# A minibinder against a Pseudomonas DUF2218 protein

The target is a DUF2218 domain-containing protein from Pseudomonas.

Target sequence: MTISTARITTATPSRYITRLCKHWGHKFEVTFDEQKGLIQFPAGTCQLEAQDGVLLAKIEFPSEDLEKMEEVVADHLQRMGSGEALIIEWARA

Starting minibinder, 64 residues: SRARRLLRRFLMKNGDRLRNPRAARRAFRRFYPEFRRDGMSRREARRAFREAVDAYFDMVHPLP

Predicted complex (target, then binder):
């Protein structure tokens, strides 16, 4: 299992947590509130945390899946923002 | 389940191609022996395969 993280500047981090968790909650196990979210996929996890002006995203997957999941999570976040252009840069731990 | 784990790994690399029905049928035939080794009937294997493919598309699809 390998960890990748992104620190994303946004005025509305809680909105992304809520929208993303509601979106995936139809199929996957999800727990969330306005400050934190956890999405459990079959092979790994996505954790979200809201801070002042920042959304923290942390994914943990097998190393062979990590690049794909970075793309999947980033694409979903971009689409949840209603036109807000996010800068999403993943850092491997 | 070993069959489910192998299928999931295959889907992460190749799953988008399974929008094509012929590719989906070919993939089912490829993984059917693995489901059988796990003790599944053909009906159970078809259901497990469809569930895995649906979960993959639900994960990667950006719209609700």
């Amino acid at each position: 299992m390998t960890i990748s993280t992104a620190r994303i500047t946004t005025a509305t981090p809680s909105r992304y947590i809520t929208r993303l968790c509601k979106h995936w909650g139809h199929k996957f196990e999800v727990t969330f509130d306005e400050q934190k979210g956890l999405i459990q996929f079959p092979a790994g996890t996505c954790q979200l945390e809201a801070q002042d002006g920042v959304l923290l995203a942390k994914i943990e997957f097998p190393s062979e899946d990590l690049e794909k999941m970075e793309e999947v999570v980033a694409d979903h976040l971009q689409r949840m923002g209603s036109g807000e252009a996010l800068i999403i840069e993943w850092a491997r731990a | 389940s070993r069959a489910r784990r192998l299928l999931r790994r295959f889907l992460m690399k190749n799953g988008d191609r399974l929008r094509n029905p012929r590719a989906a049928r070919r993939a089912f035939r490829r993984f059917y022996p693995e489901f059988r080794r796990d003790g599944m009937s053909r009906r159970e294997a078809r259901r497990a395969f469809r569930e895995a493919v649906d979960a993959y598309f639900d994960m990667v699809h950006p719209l609700p």

The site is mostly helical. Target residues Trp24, Phe28, Phe41, Met69 and Val72 supply hydrophobic surface, accompanied by His23, His76 and the charged Lys27, Glu64, Asp65, Lys68 and Arg79. The binder meets it with helix 1, helix 3 and a C-terminal loop.

Every structure and outcome here comes from computation, and none from measurement. Each variant carries mutations in the binder and is compared with its parent, the best design up to that point.

## Helix 3, the tail and their neighbours

Q: Is binding impaired by alanine in place of Tyr56 together with leucine in place of Asp58?

A: Yes, it is predicted to be severely impaired. In the parent, Tyr56 hydrogen-bonds to target Lys68, and Asp58 forms a salt bridge with target Lys27. Neither new side chain can make those bonds, and the variant cannot be placed reliably on the target. Either mutation could be responsible.

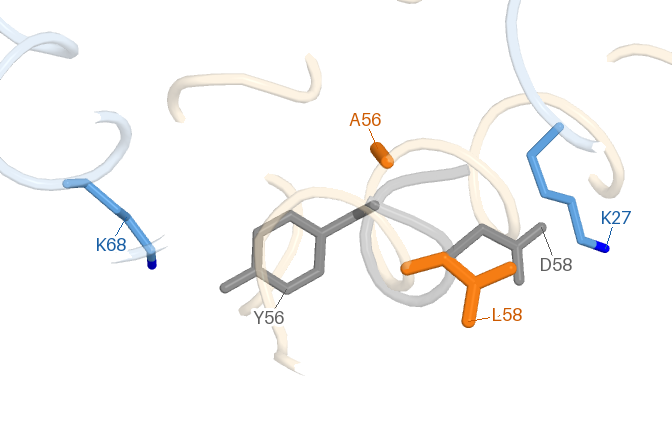
Alanine in place of Tyr56 and leucine in place of Asp58, with old side chains gray, new ones orange, and target Lys27 and Lys68 blue. Each close-up shows one of several predicted models, with close polar atoms joined by dashes; the description keeps to bonds found in a majority of the models.

Q: How would proline in place of Leu63 change the interaction with the target?

A: It is expected to strengthen it. Leucine only grazes target His23, whereas proline rests against target His23, His76, Arg79 and Met80. Its ring restricts the backbone, which may hold the tail in a shape that fits. This variant becomes the parent.

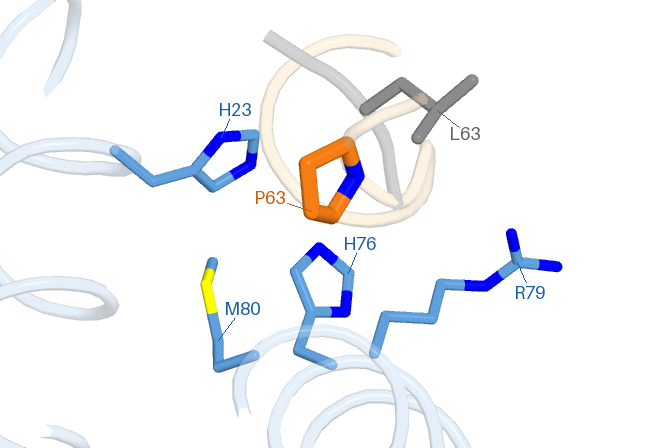
Proline in place of Leu63, with target His23, His76, Arg79 and Met80.

Q: May I ask whether asparagine in place of Met12, with lysine in place of Met59, is bad news for binding?

A: Yes, the prediction is very bad news. Met12 lies against target Asp65, Lys68 and Met69, while Met59 nestles among target Phe28, Phe41 and Met69. No convincing complex forms with the replacements. A charge among those hydrophobic groups is probably costly, though the two effects cannot be separated.

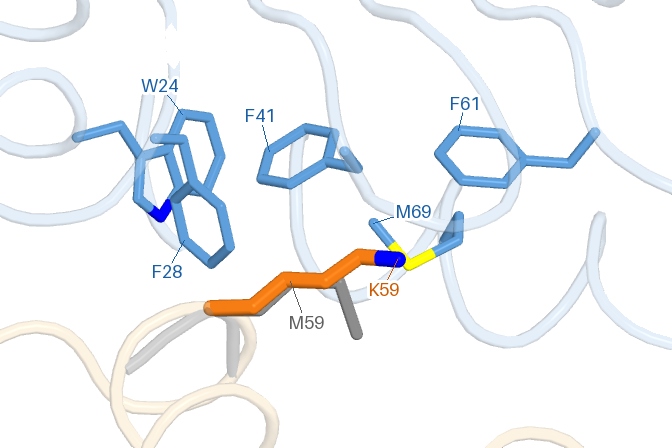
Lysine in place of Met59, overlaid on the parent's pose, with target Trp24, Phe28, Phe41 and Met69.

## Helix 3 opposite target Lys68 and Val72

Q: Is binding impaired by threonine in place of Tyr56?

A: Yes, modelled binding is impaired. Tyrosine both hydrogen-bonds to target Lys68 and leans against it; with threonine, the binder's placement becomes uncertain. Threonine keeps a hydroxyl but probably lacks the reach.

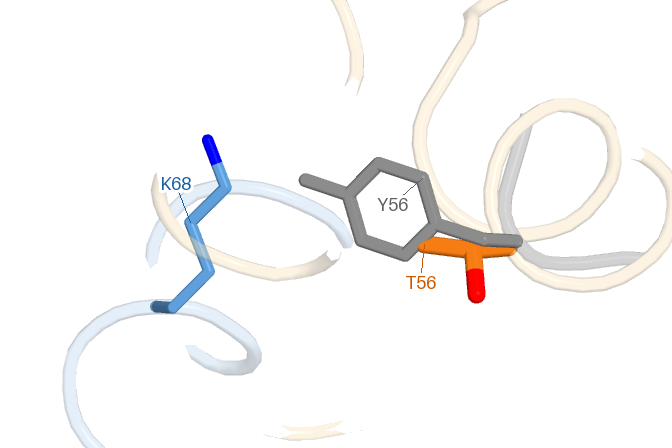
Threonine in place of Tyr56, with target Lys68.

Q: How would glutamine in place of Tyr56 change the interaction?

A: It would weaken it, by prediction. Although glutamine can form hydrogen bonds, it keeps no lasting contact with the target, and binder Asp58 also loses its packing against target Phe28. The rigid ring may be what presents tyrosine's hydroxyl to the lysine.

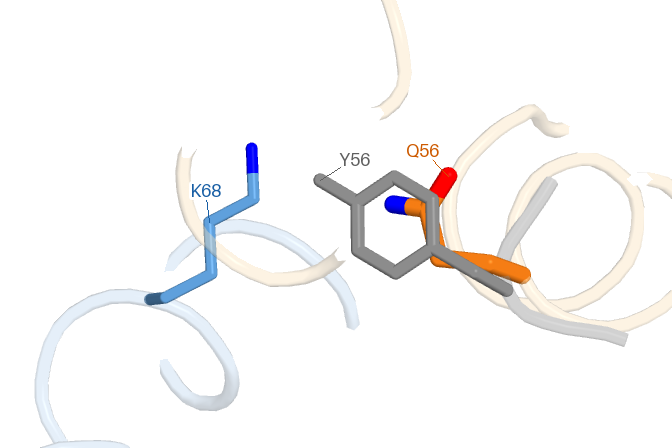
Glutamine in place of Tyr56, with target Lys68.

Q: Is isoleucine in place of Tyr56, with lysine in place of Val60, bad news?

A: Yes, computed binding falls sharply, and no dependable arrangement emerges. Isoleucine cannot keep the hydrogen bond to target Lys68, and lysine brings a long, charged chain to where valine meets target Val72. Both may contribute.

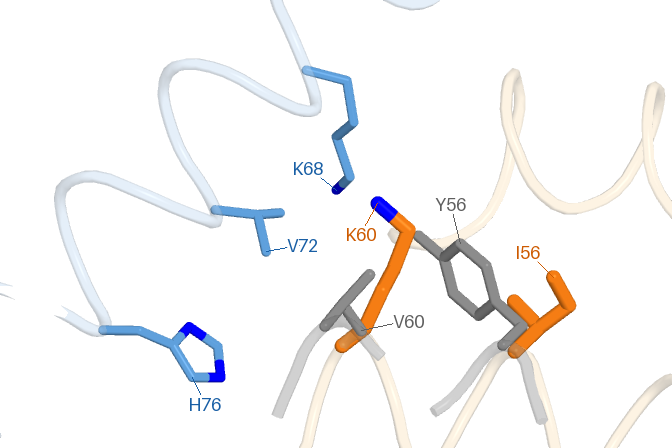
Isoleucine in place of Tyr56 and lysine in place of Val60, overlaid on the parent's pose, with target Lys68, Val72 and His76.

Q: Is binding impaired by glutamate in place of Tyr56?

A: Yes, greatly, in the prediction. An acid might seem a natural partner for target Lys68, yet the binder finds no well-defined position. Opposite charge apparently cannot substitute for tyrosine's combination of packing and hydrogen bonding.

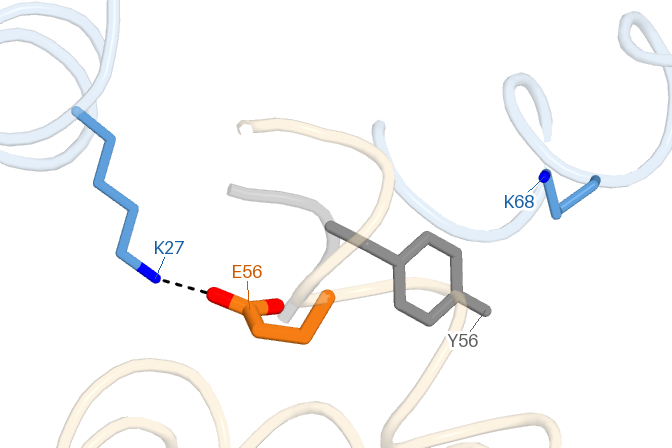
Glutamate in place of Tyr56, with target Lys27 and Lys68.

## Where helix 3 meets the tail

Q: How would tyrosine in place of Val60 and glutamate in place of Pro62 change the interaction?

A: They are predicted to weaken it greatly. The parent sets compact side chains against target Val72 and Arg79, while the variant has no trustworthy fit. Crowding by tyrosine or a looser tail could explain this, but neither mutation is tested alone.

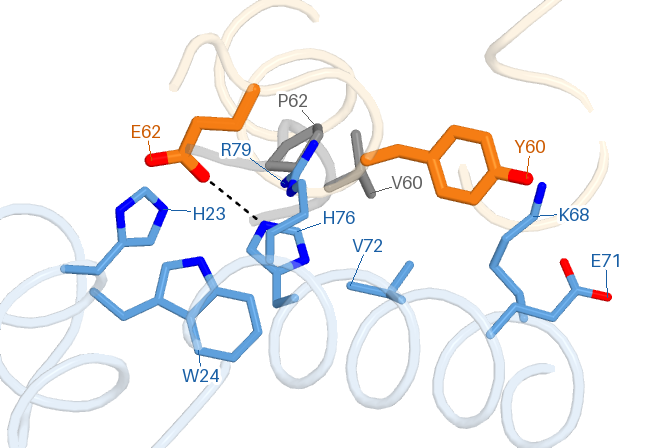
Tyrosine in place of Val60 and glutamate in place of Pro62, with target residues including Val72, His76 and Arg79.

Q: Might arginine in place of Pro62 be bad news?

A: No, the prediction is neither good nor bad. Arginine gains a salt bridge to target Asp75 but sits close to the like charge of target Arg79, and binder Val60 loses contact with target Val72. The effects plausibly cancel, and the parent keeps Pro62.

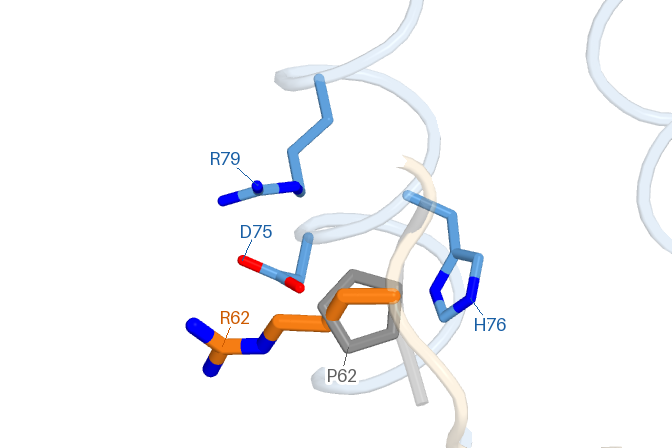
Arginine in place of Pro62, with target Asp75, His76 and Arg79.

## The face of helix 1

Q: Is binding impaired by phenylalanine in place of Met12 with arginine in place of Lys13?

A: Yes, predicted binding is impaired. Phenylalanine meets the same target residues as methionine, Asp65, Lys68 and Met69. Arginine merely brushes target Glu64, where lysine has no persistent partner. These contacts do not explain the decline.

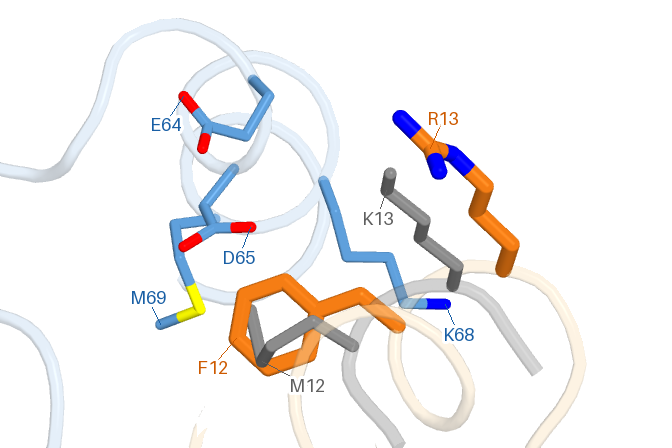
Phenylalanine in place of Met12 and arginine in place of Lys13, with target Glu64, Asp65, Lys68 and Met69.

Q: How would asparagine in place of Asp16 change the interaction?

A: As modelled, it likely wouldn't change its strength. A salt bridge with target Lys68 dwindles to a glancing contact, suggesting that this charge pair contributes little. The parent keeps Asp16.

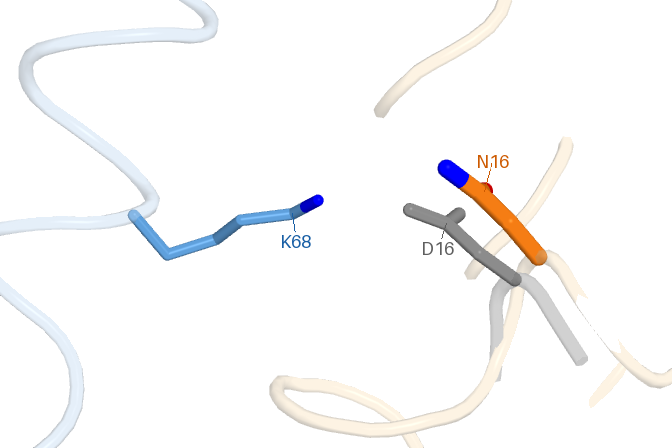
Asparagine in place of Asp16, with target Lys68.

Q: May I ask whether glutamine in place of Met12 is bad news?

A: Yes, it is bad news for predicted binding. Glutamine hydrogen-bonds to target Asp65 and still touches target Lys68, but leaves target Met69. Binder Tyr56 also loses its hydrogen bond to that lysine. The new polar bond seems poor compensation.

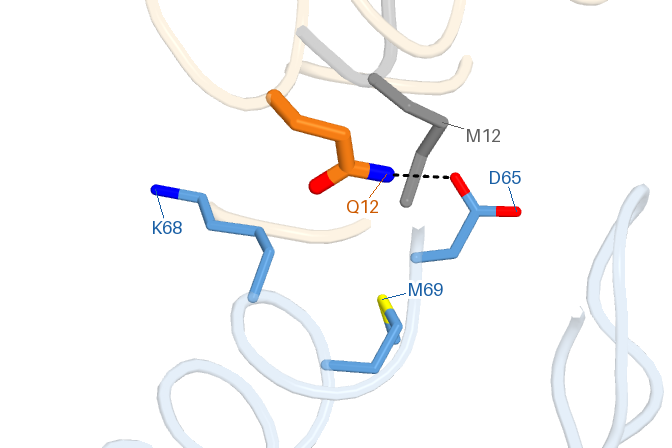
Glutamine in place of Met12, with target Asp65, Lys68 and Met69.

## Around target His23 and Pro42

Q: Is binding impaired by tryptophan in place of Asp58?

A: Not at all; it is predicted to be enhanced. The salt bridge to target Lys27 goes, but tryptophan spreads across target His23, Trp24, His26 and Lys27 and hydrogen-bonds to the backbone of His23. Binder Met59 gains a backbone hydrogen bond to target His76, and binder Pro62 reaches target Asp75. This patch appears to reward a broad ring over a charge. The variant becomes the parent.

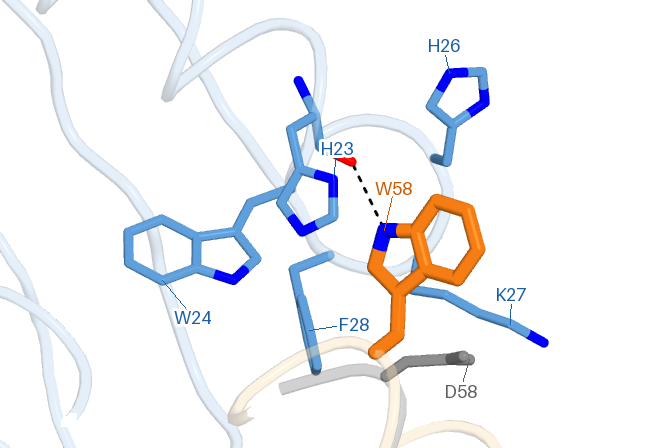
Tryptophan in place of Asp58, with target His23, Trp24, His26, Lys27 and Phe28.

Q: How would isoleucine in place of Arg8 and tyrosine in place of Trp58 change the interaction?

A: They are expected to strengthen it greatly. Arginine contacts target Pro42, whereas isoleucine covers both Pro42 and Ala43, a nonpolar pair suited to its hydrocarbon. Binder Met12 also gains target Ala43 while leaving target Lys68. Tyrosine retains tryptophan's packing partners and its bond to the backbone of target His23, though backbone hydrogen bonds from binder positions 58 and 59 disappear. Neither mutation can take sole credit, and both pass into the new parent.

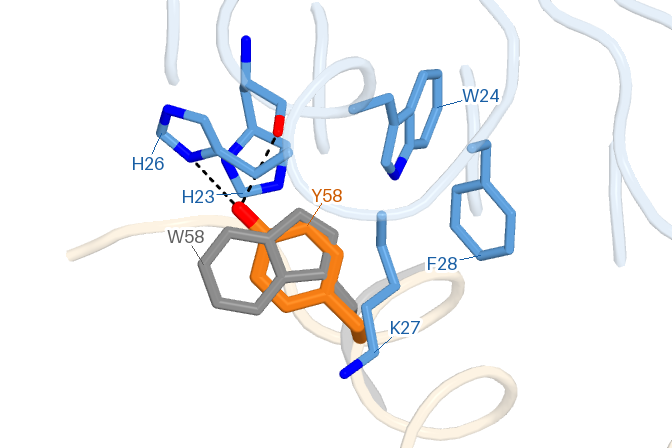
Tyrosine in place of Trp58, with target His23, Trp24, His26, Lys27 and Phe28.

Q: Is alanine in place of Tyr58 bad news?

A: Yes, computed binding weakens. Alanine touches target Lys27 and Phe28 and bonds through its backbone to target Trp24, but gives up target His23 and His26. That supports the value of a large ring here.

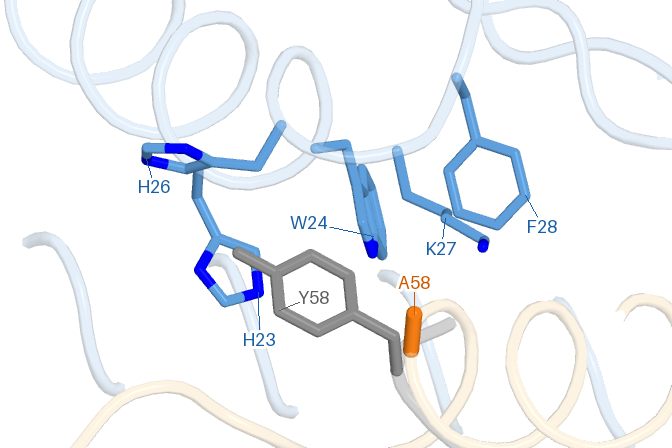
Alanine in place of Tyr58, with target His23, Trp24, His26, Lys27 and Phe28.

Q: Is binding impaired by glutamine in place of Ile8 together with alanine in place of Tyr58?

A: Yes, the predicted impairment is large. Alanine sheds the same contacts as before, while glutamine only skims target Pro42 and Ala43, and binder Met12 loses the latter. Since this fares worse than the alanine alone, Ile8 probably matters in its own right.

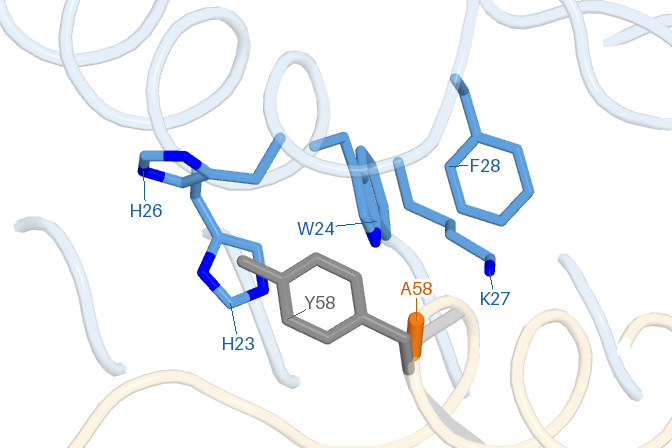
Alanine in place of Tyr58 in the double variant, with target His23, Trp24, His26, Lys27 and Phe28.

Q: How would leucine in place of Pro63 change the interaction?

A: It is predicted to weaken it. Leucine keeps contact with target His23 but loses target Met80 and the backbone hydrogen bond to target Arg79. Binder Pro62 also slips off target His76, again suggesting that Pro63 organizes the tail.

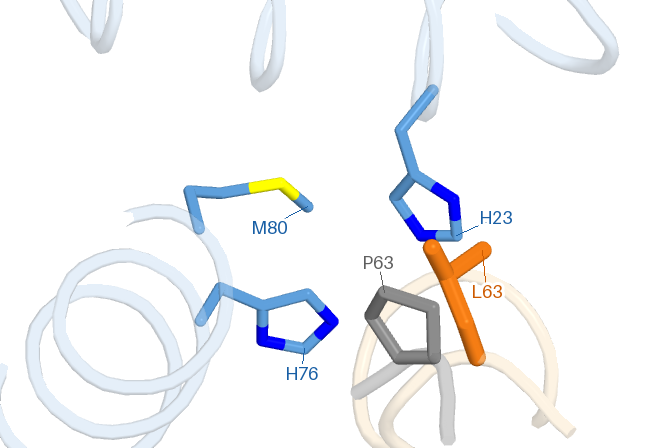
Leucine in place of Pro63, with target His23, His76 and Met80.

## The whole interface

The best design carries isoleucine in place of Arg8, tyrosine in place of Asp58 and proline in place of Leu63, and its predicted binding is far better than the start's.

Its sequence: SRARRLLIRFLMKNGDRLRNPRAARRAFRRFYPEFRRDGMSRREARRAFREAVDAYFYMVHPPP

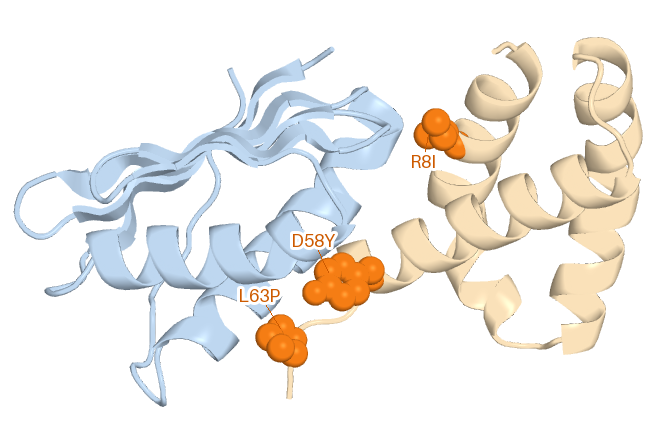
The final complex, with the target pale blue, the binder pale orange and side chains that differ from the start as orange spheres.

On binder helix 1, the predictions favor nonpolar side chains: Ile8 against target Pro42 and Ala43, and Met12 reaching target Met69. Binder Arg9 pairs with target Glu64 and Asp65 but is untested, while the charge of binder Asp16 seems dispensable.

On helix 3, they favor Tyr56 against target Lys68 and a hydrogen-bonding aromatic at position 58 beside target His23. Binder Met59 and Val60 cover hydrophobic surface, although the evidence for them comes from paired mutations. In the tail, proline is preferred at 63, and position 62 tolerates arginine.

The predictions argue against glutamine at binder positions 8 and 12, against removing the ring at 56 or 58 and, less certainly, against lysine at 59 or 60. Across this site, they favor well-fitted packing over an added charge pair.